User: How can a small binder hold a surface where acidic and exposed nonpolar side chains sit together, many of them on loops? My target is a two-component system response regulator from the DPANN group.

Target sequence: MHSKIMIVDDEEDTVGLIKTLLKKEGYDVVTASSASECLKRLKEDGIDLILLDILMPEMSGRDLCIKLRKSREPYRGKIIYLSVIELLEYRKKYGKEELQKLNISDYITKPFDNRDLIRRVNAILA

Starting minibinder: SDGRRVLDDAEALEFLRAVRARHEGYKARGGSTPEEAQEIVDLIRSVRFESRALRRVAEYFLAKVEKKGATDRLIEFGLDRLIELAQ

Computed backbone of the complex, before any changes:
């Protein structure tokens, strides 16, 4: 009965911190350290929210998001971007409307405030 | 005031492309030696980018190198992301 969140990030310390925070809030949490692992886990579980790191080796989180939204069976749940790239710089590079076109629910800049992360996740899944 | 050469966006792009070309040369010989990989990392550390966005991504890349080691895969990732952002 708990919302299920997937954390997609190759940084173990970040994943561990976010997992701990979200479990304390009562969420079910799964993790993926790569785009490939994310795609495999999506076949197994209904995922309500993906927290997605943009700067990952191999396949960027942005490319993964495009694949998730445009696949034959698209992921229809929520996505929050998590990135060291500030929102303003992202918009300069990719345009103001890209986040809306990809249906990104929020953009959290690293490093983040723990309470702010929780507040934003709660707001999306409430 | 840290004493490093400060690069504007155009200088950063030119510099990063030169560093990537050097790294590609090492890879073409079957992969970087530990000394060659460290040289690439040291080149990136040796300058300061005027762009705040480039500085943040460079810091993120260098932190990954400290944790995971200076591998060809991680270096390629870091250089590709920095060049993409500098364009």
């Amino acid at each position: 009965m708990h919302s299920k969140i997937m954390i997609v990030d190759d940084e173990e310390d970040t994943v561990g911190l976010i997992k701990t925070l979200l479990k304390k809030e009562g969420y079910d949490v799964v993790t993926a350290s790569s785009a490939s692992e994310c795609l495999k886990r999506l076949k197994e579980d209904g995922i309500d929210l993906i927290l997605l790191d943009i700067l990952m080796p191999e396949m960027s989180g942005r490319d993964l998001c495009i694949k998730l939204r445009k696949s034959r069976e698209p992921y229809r749940g929520k996505i929050i971007y998590l990135s060291v790239i500030e929102l303003l710089e992202y918009r300069k590079k990719y345009g103001k409307e890209e986040l809306q076109k990809l249906n990104i629910s929020d953009y959290i800049t690293k490093p983040f405030d723990n309470r702010d992360l929780i507040r934003r996740v709660n707001a999306i899944l409430a | 005031s840290d004493g490093r050469r400060v690069l504007d966006d155009a200088e950063a792009l030119e510099f990063l492309r030169a560093v990537r070309a050097r790294h590609e040369g090492y890879k073409a010989r079957g992969g970087s030696t530990p000394e060659e990989a460290q040289e690439i990392v040291d080149l990136i550390r040796s300058v300061r980018f005027e762009s705040r966005a480039l500085r943040r991504v460079a810091e993120y890349f260098l932190a990954k190198v400290e944790k995971k080691g200076a591998t060809d895969r991680l270096i390629e990732f870091g250089l590709d992301r920095l060049i993409e952002l500098a364009q």

Model: It has to cover nonpolar atoms without leaving buried charges unpaired, and the starting design has no reliable placement on the target. Structures and binding changes alike are computed, not measured, and reflect how a prediction model rates each variant's interface. Each step modifies the baseline, meaning the best binder so far.

User: What do R56M and K64Y do?

Model: The modelled interaction gets weaker, so both are dropped. Each removes a positive charge from binder helix 3, but neither design settles on the target, so contacts cannot explain the result.

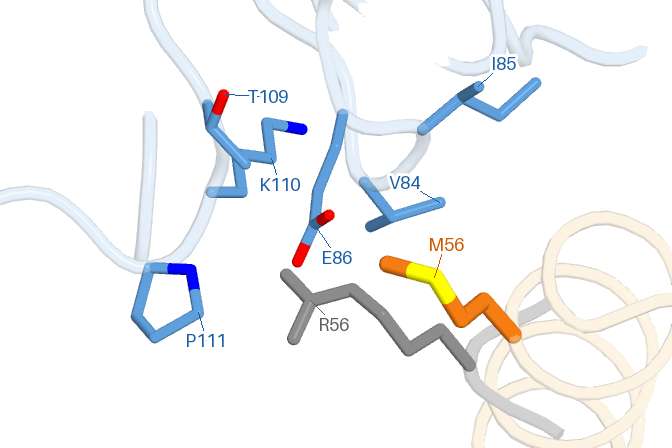
R56M, with the old side chain gray, the new one orange, and target V84, I85, E86, T109, K110 and P111 blue. These views use one predicted model apiece and draw its polar contacts as dashes; the text follows the consensus of the predictions, so the two can differ.

User: And F77M, on helix 4?

Model: Predicted binding is about the same, and F77 stays. A flexible nonpolar chain replaces an aromatic ring, with the binder's placement still uncertain.

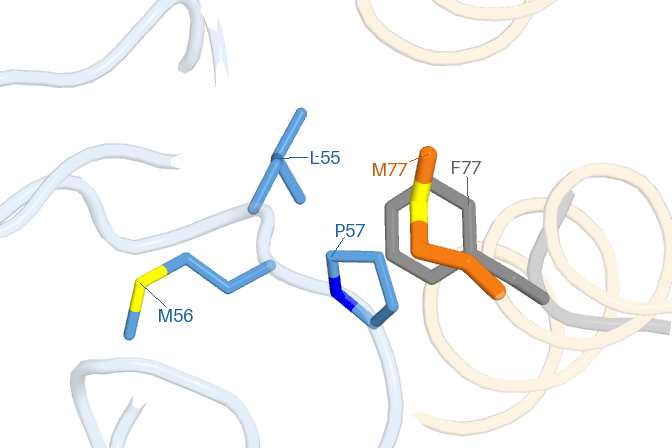
F77M beside target L55, M56 and P57.

User: What about R56Y?

Model: It is predicted to bind worse and is discarded. Both variants lacking R56 fall behind, hinting that its charge matters, though there are no trustworthy contacts to check.

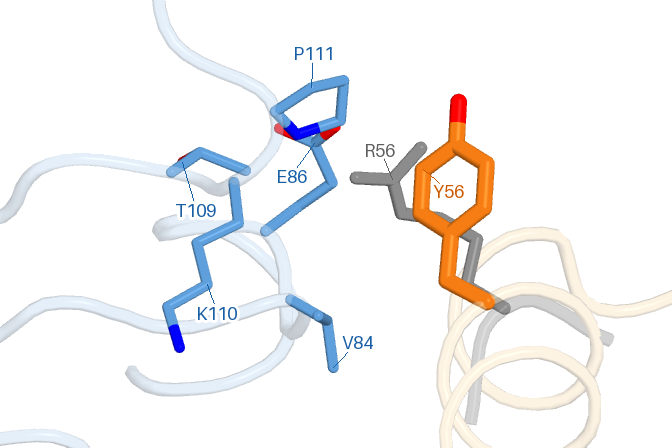
R56Y with target V84, E86, T109, K110 and P111.

User: What happens with L85W?

Model: The modelled interaction gets far stronger, and this becomes the baseline. The binder now has a definite placement, with W85 on helix 4 resting against target I85, Y90, K93 and Y94. The broad indole ring probably covers these tyrosines and aliphatic chains more fully than leucine can, giving the binder an anchor.

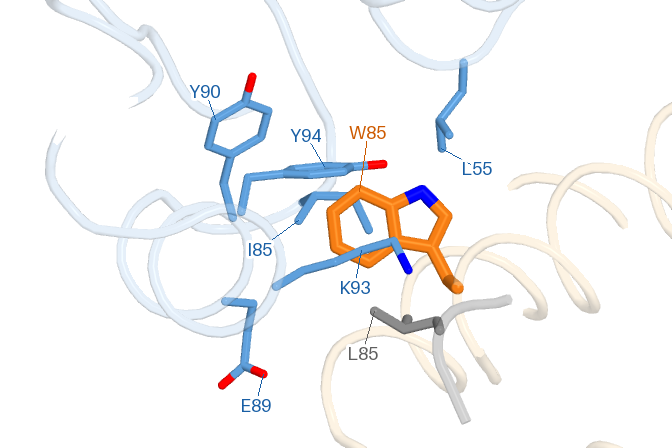
L85W among target L55, I85, E89, Y90, K93 and Y94.

User: How does the neighbouring substitution E84N fare?

Model: Predicted binding weakens, so E84 stays. Asparagine keeps the backbone hydrogen bond to target K93 but loses the hydrogen bond to target Y94, perhaps because it is shorter. Binder R81 also loses contact with target L55.

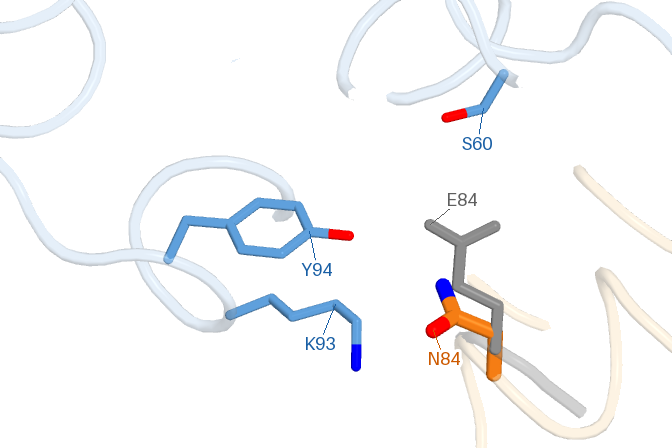
E84N near target S60, K93 and Y94.

User: And A53S together with R81E?

Model: The pair is predicted to bind far worse and is rejected. On helix 3, S53 hydrogen-bonds to target E89, which alanine simply touches. On helix 4, E81 still meets target L55 but lacks arginine's hydrogen bond to the target M56 backbone. New salt bridges elsewhere do not compensate. Reversing a charge near an acidic loop is a plausible cause, though neither substitution is isolated.

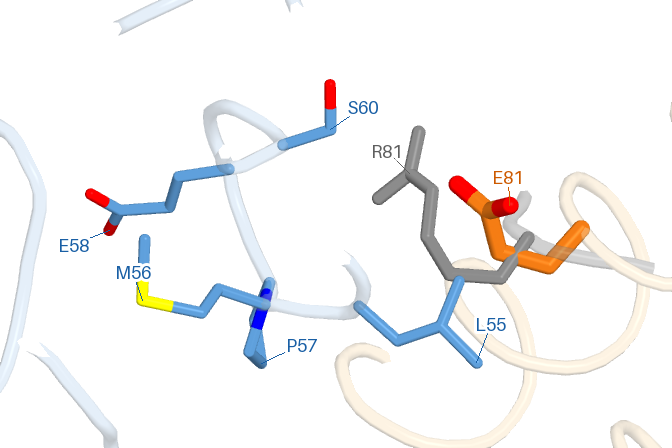
R81E beside target L55, M56, P57, E58 and S60.

User: What does R56N do?

Model: It weakens the modelled interaction, so R56 remains. Arginine's salt bridge with target E86 gives way to a hydrogen bond with the backbone of target V84. A short neutral amide seems a poor exchange for that charge pair.

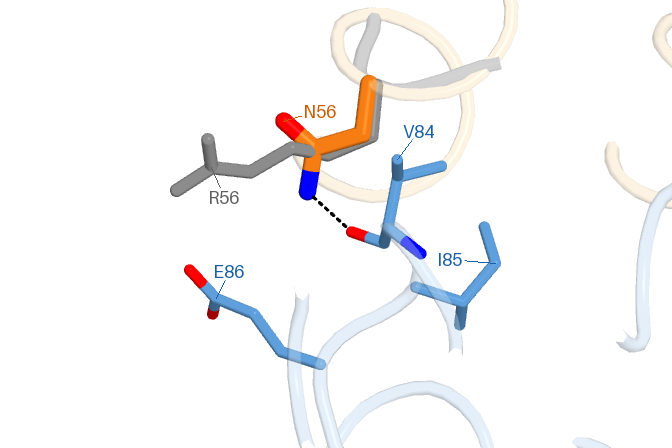
R56N with target V84, I85 and E86.

User: Suppose K64F is combined with F77M?

Model: Predicted binding gets far weaker, and neither is kept. In the baseline, K64 forms salt bridges with target D10 and E11, while F77 lies against target L55, M56 and P57. The variant has no dependable placement. F77M's earlier neutral result comes from a binder that is already unsettled, so it cannot pin the blame on K64F.

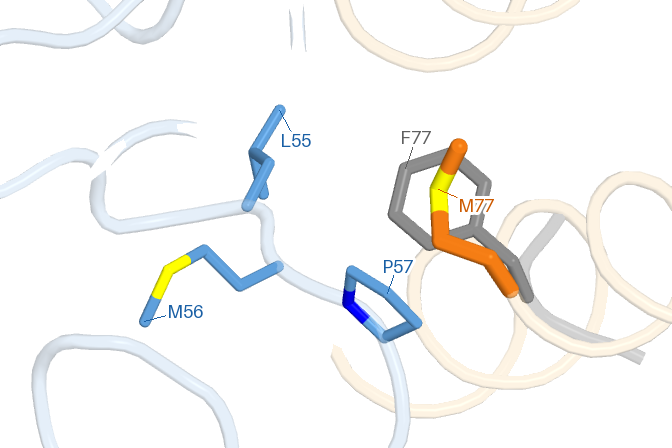
F77M near target L55, M56 and P57.

User: What about A53G with R81L?

Model: This variant is predicted to bind worse, and the baseline stands. G53 makes a backbone hydrogen bond to target E89 in place of alanine's packing. L81 touches target L55 but cannot donate arginine's hydrogen bond to the target M56 backbone, and binder F77 and W85 each lose some packing. Either that missing bond or glycine's tendency to loosen helices could contribute.

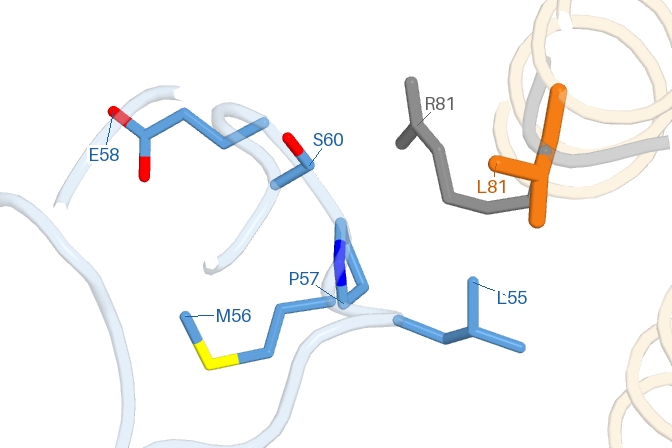
R81L with target L55, M56, P57, E58 and S60.

User: And W85K?

Model: The modelled interaction becomes far weaker, so W85 stays. With lysine replacing the ring that covers target I85, Y90, K93 and Y94, the binder's placement is uncertain again. Neither leucine nor lysine does tryptophan's job, which suggests that this patch favors a large aromatic surface.

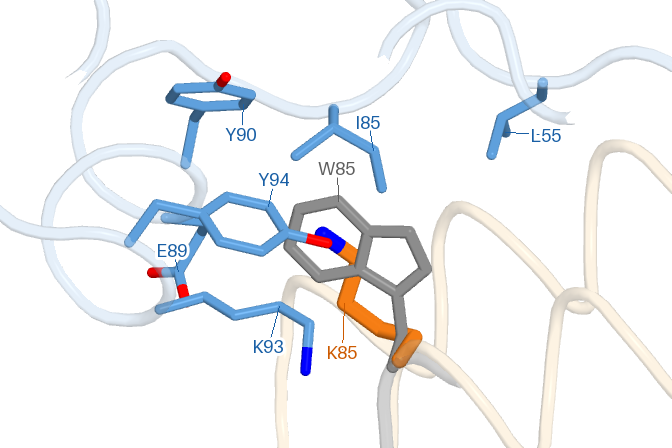
W85K laid onto the earlier design's pose, with target L55, I85, E89, Y90, K93 and Y94.

User: What comes of A53L plus F77V?

Model: Binding is predicted to be far worse, and both are dropped. The baseline's A53 touches target E89 and its F77 covers target L55 through P57, whereas the variant finds no clear position. Leucine may crowd the interface, or valine may be too short to reach the loop.

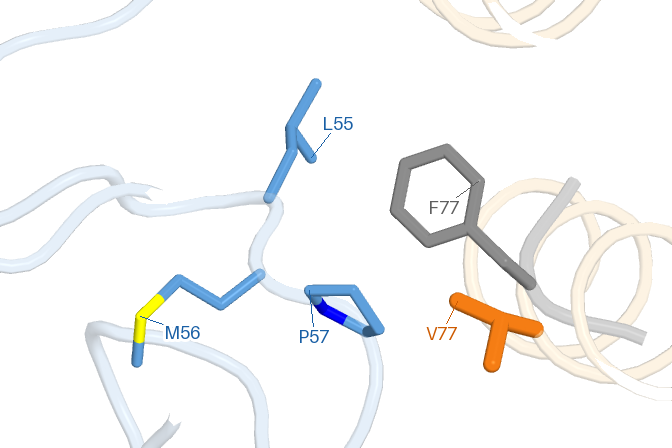
F77V beside target L55, M56 and P57.

User: How about K67R and K68R, on helix 3?

Model: The modelled interaction gets stronger, and both join the baseline. K68 only grazes target D10 and E11, but R68 forms salt bridges with both and hydrogen-bonds to the D10 backbone. R67 keeps lysine's bridge to target E11 and loses the one to target D13. Arginine's broad guanidinium group probably suits these clustered acids. The contacts point toward R68, but the gain belongs to the pair.

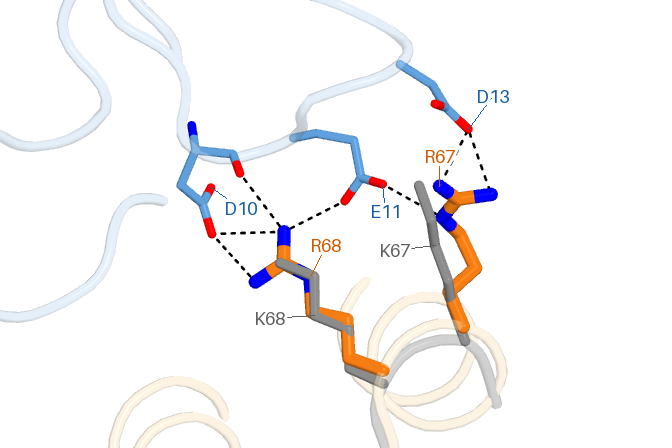
K67R and K68R facing target D10, E11 and D13.

User: What does Y60W change?

Model: Predicted binding is essentially unchanged, so the baseline keeps Y60. This helix 3 tyrosine hydrogen-bonds to target D53 and K110 and touches target L55 and V84. Tryptophan instead lies across target L55, M56 and P57 and bonds to the L55 backbone, while binder F77 trades target L55 and M56 for E58. The gains and losses appear to cancel.

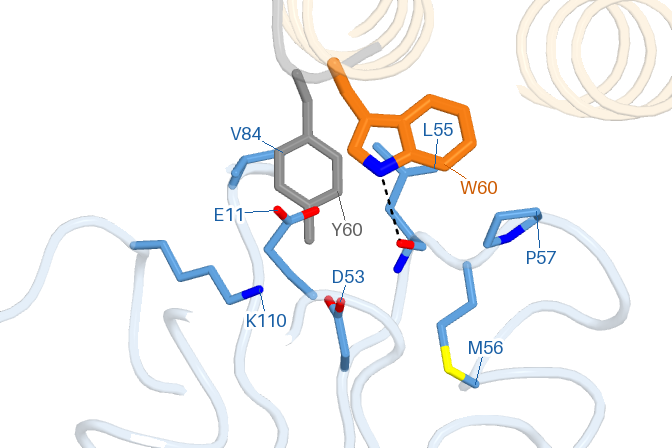
Y60W among target E11, D53, L55, M56, P57, V84 and K110.

User: And A53V with K64H?

Model: The modelled interaction is far weaker, and neither carries forward. V53 adds contact with target I85, but H64 offers only a hydrogen bond to target D10, where lysine bridges D10 and E11. Binder V57, Y60 and R68 also lose contacts. Mostly neutral histidine may suit the acids poorly, and valine's bulk may shift the helix.

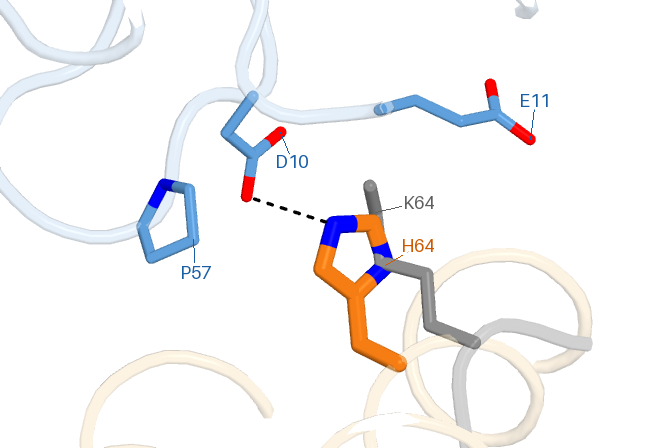
K64H near target D10, E11 and P57.

User: What about R52Y and R73W?

Model: Together they are predicted to bind worse, so both arginines stay. On helix 3, Y52 replaces a salt bridge to target E86 with a hydrogen bond and packing. On helix 4, W73 touches target P57 instead of pairing with target E58. Binder R56 loses its bridge to E86 too. Added aromatic contact apparently does not repay the lost charge pairs.

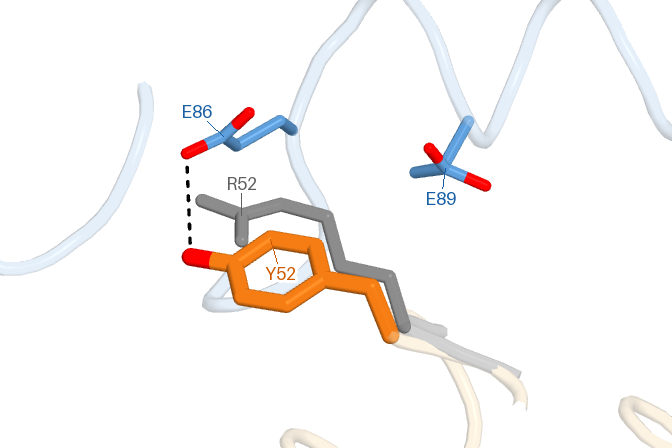
R52Y beside target E86 and E89.

User: What if Y60W comes with L79F?

Model: This combination is predicted to bind better and becomes the baseline. W60 again leaves tyrosine's polar partners to cover target L55, M56 and P57 and bond to the L55 backbone. Binder R52 gains packing against target E86, and binder E84 no longer sits near the like charge of target D63.

Since Y60W alone is neutral, L79F makes the difference in this background. Yet neither leucine nor phenylalanine at this helix 4 position consistently touches the target. The effect may be indirect, through the binder's own packing, and whether it needs W60 is unknown.

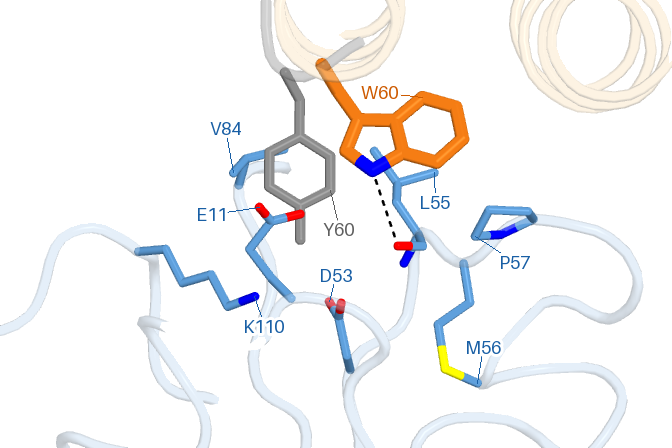
Y60W with target E11, D53, L55, M56, P57, V84 and K110.

User: How do K64M and R67Y fare?

Model: Predicted binding gets weaker, and the baseline holds. M64 retains contact with target P57 but gives up the salt bridges to target D10 and E11. Y67 only brushes target E12 and D13, where arginine pairs with E11. Binder R68 also loses its E11 bridge, so this acidic loop is probably left short of positive partners.

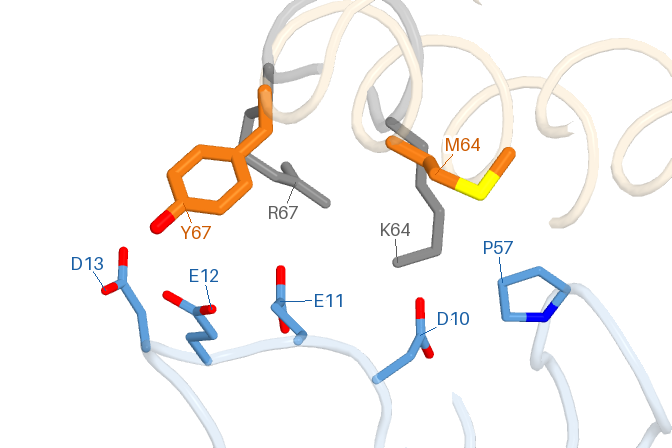
K64M and R67Y near target D10, E11, E12, D13 and P57.

User: And K64R with R81Q?

Model: The modelled interaction gets far weaker, so both are rejected. R64 bridges target D10 but loses target E11 and P57. Q81 still touches target L55, without arginine's contact with target S60 or its bond to the M56 backbone. Binder W60 loses its backbone partner as well. Geometry may matter alongside charge at position 64, but this step cannot separate that from the loss of R81.

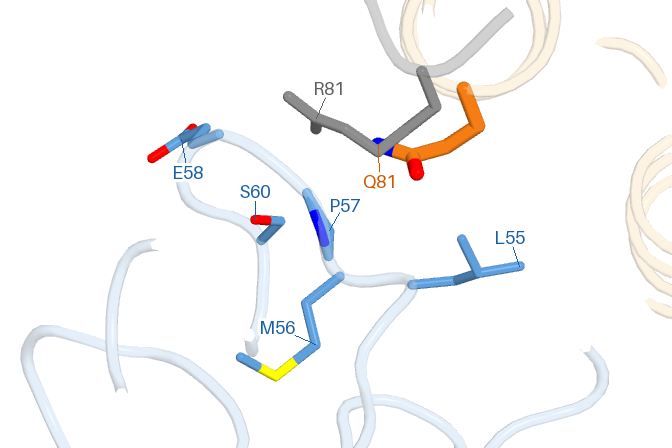
R81Q beside target L55, M56, P57, E58 and S60.

User: What do K64W and R68K do?

Model: They weaken predicted binding and are not kept. W64 touches target P57 and hydrogen-bonds to target D10, but lacks lysine's salt bridges. K68 pairs with target E12 in place of D10 and E11. Both substitutions withdraw charge from the same acids, which plausibly explains the decline.

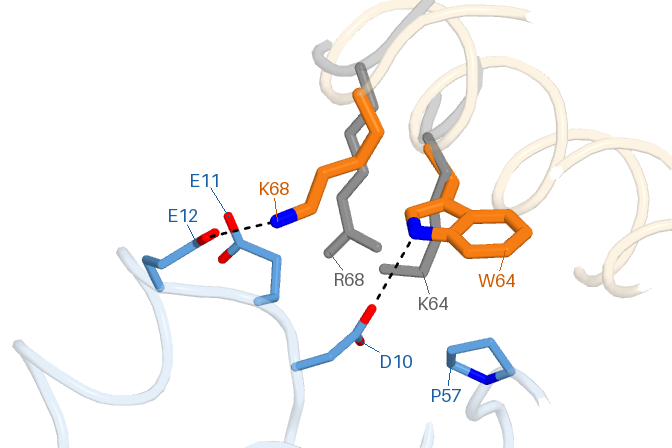
K64W and R68K with target D10, E11, E12 and P57.

User: Which design comes out best overall?

Model: The one carrying Y60W, K67R, K68R, L79F and L85W. It is predicted to bind far better than the start, with a confidently modelled interface.

Final sequence: SDGRRVLDDAEALEFLRAVRARHEGYKARGGSTPEEAQEIVDLIRSVRFESRALRRVAEWFLAKVERRGATDRLIEFGFDRLIEWAQ

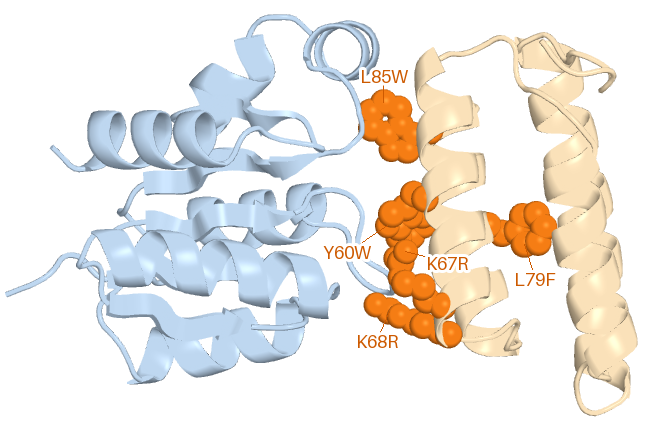
The final complex, with the target pale blue, the binder pale orange, and side chains that differ from the start as orange spheres.

User: So what does this target want from a binder?

Model: The predictions favor aromatic packing supported by positive charges along binder helices 3 and 4. The clearest case is W85, against target I85, Y90, K93 and Y94. Single substitutions also support binder E84, which hydrogen-bonds to target Y94, and binder R56, which pairs with target E86.

The remaining preferences come from paired substitutions and are less certain. Binder K64, R67 and R68 supply positive charge to the target's D10 and E11 loop, while binder R52 and R73 meet target E86 and E58. The target loop from L55 to S60 takes the rings of binder W60 and F77, plus a hydrogen bond to its backbone from binder R81. W60 brings a predicted gain only in the company of F79.

The predictions argue against losing the tryptophan at 85, trading salt bridges for neutral or aromatic contacts, or replacing R81. Every variant that changes binder A53 or K64 also falls behind, always alongside another substitution, so alanine and lysine remain the favored choices there.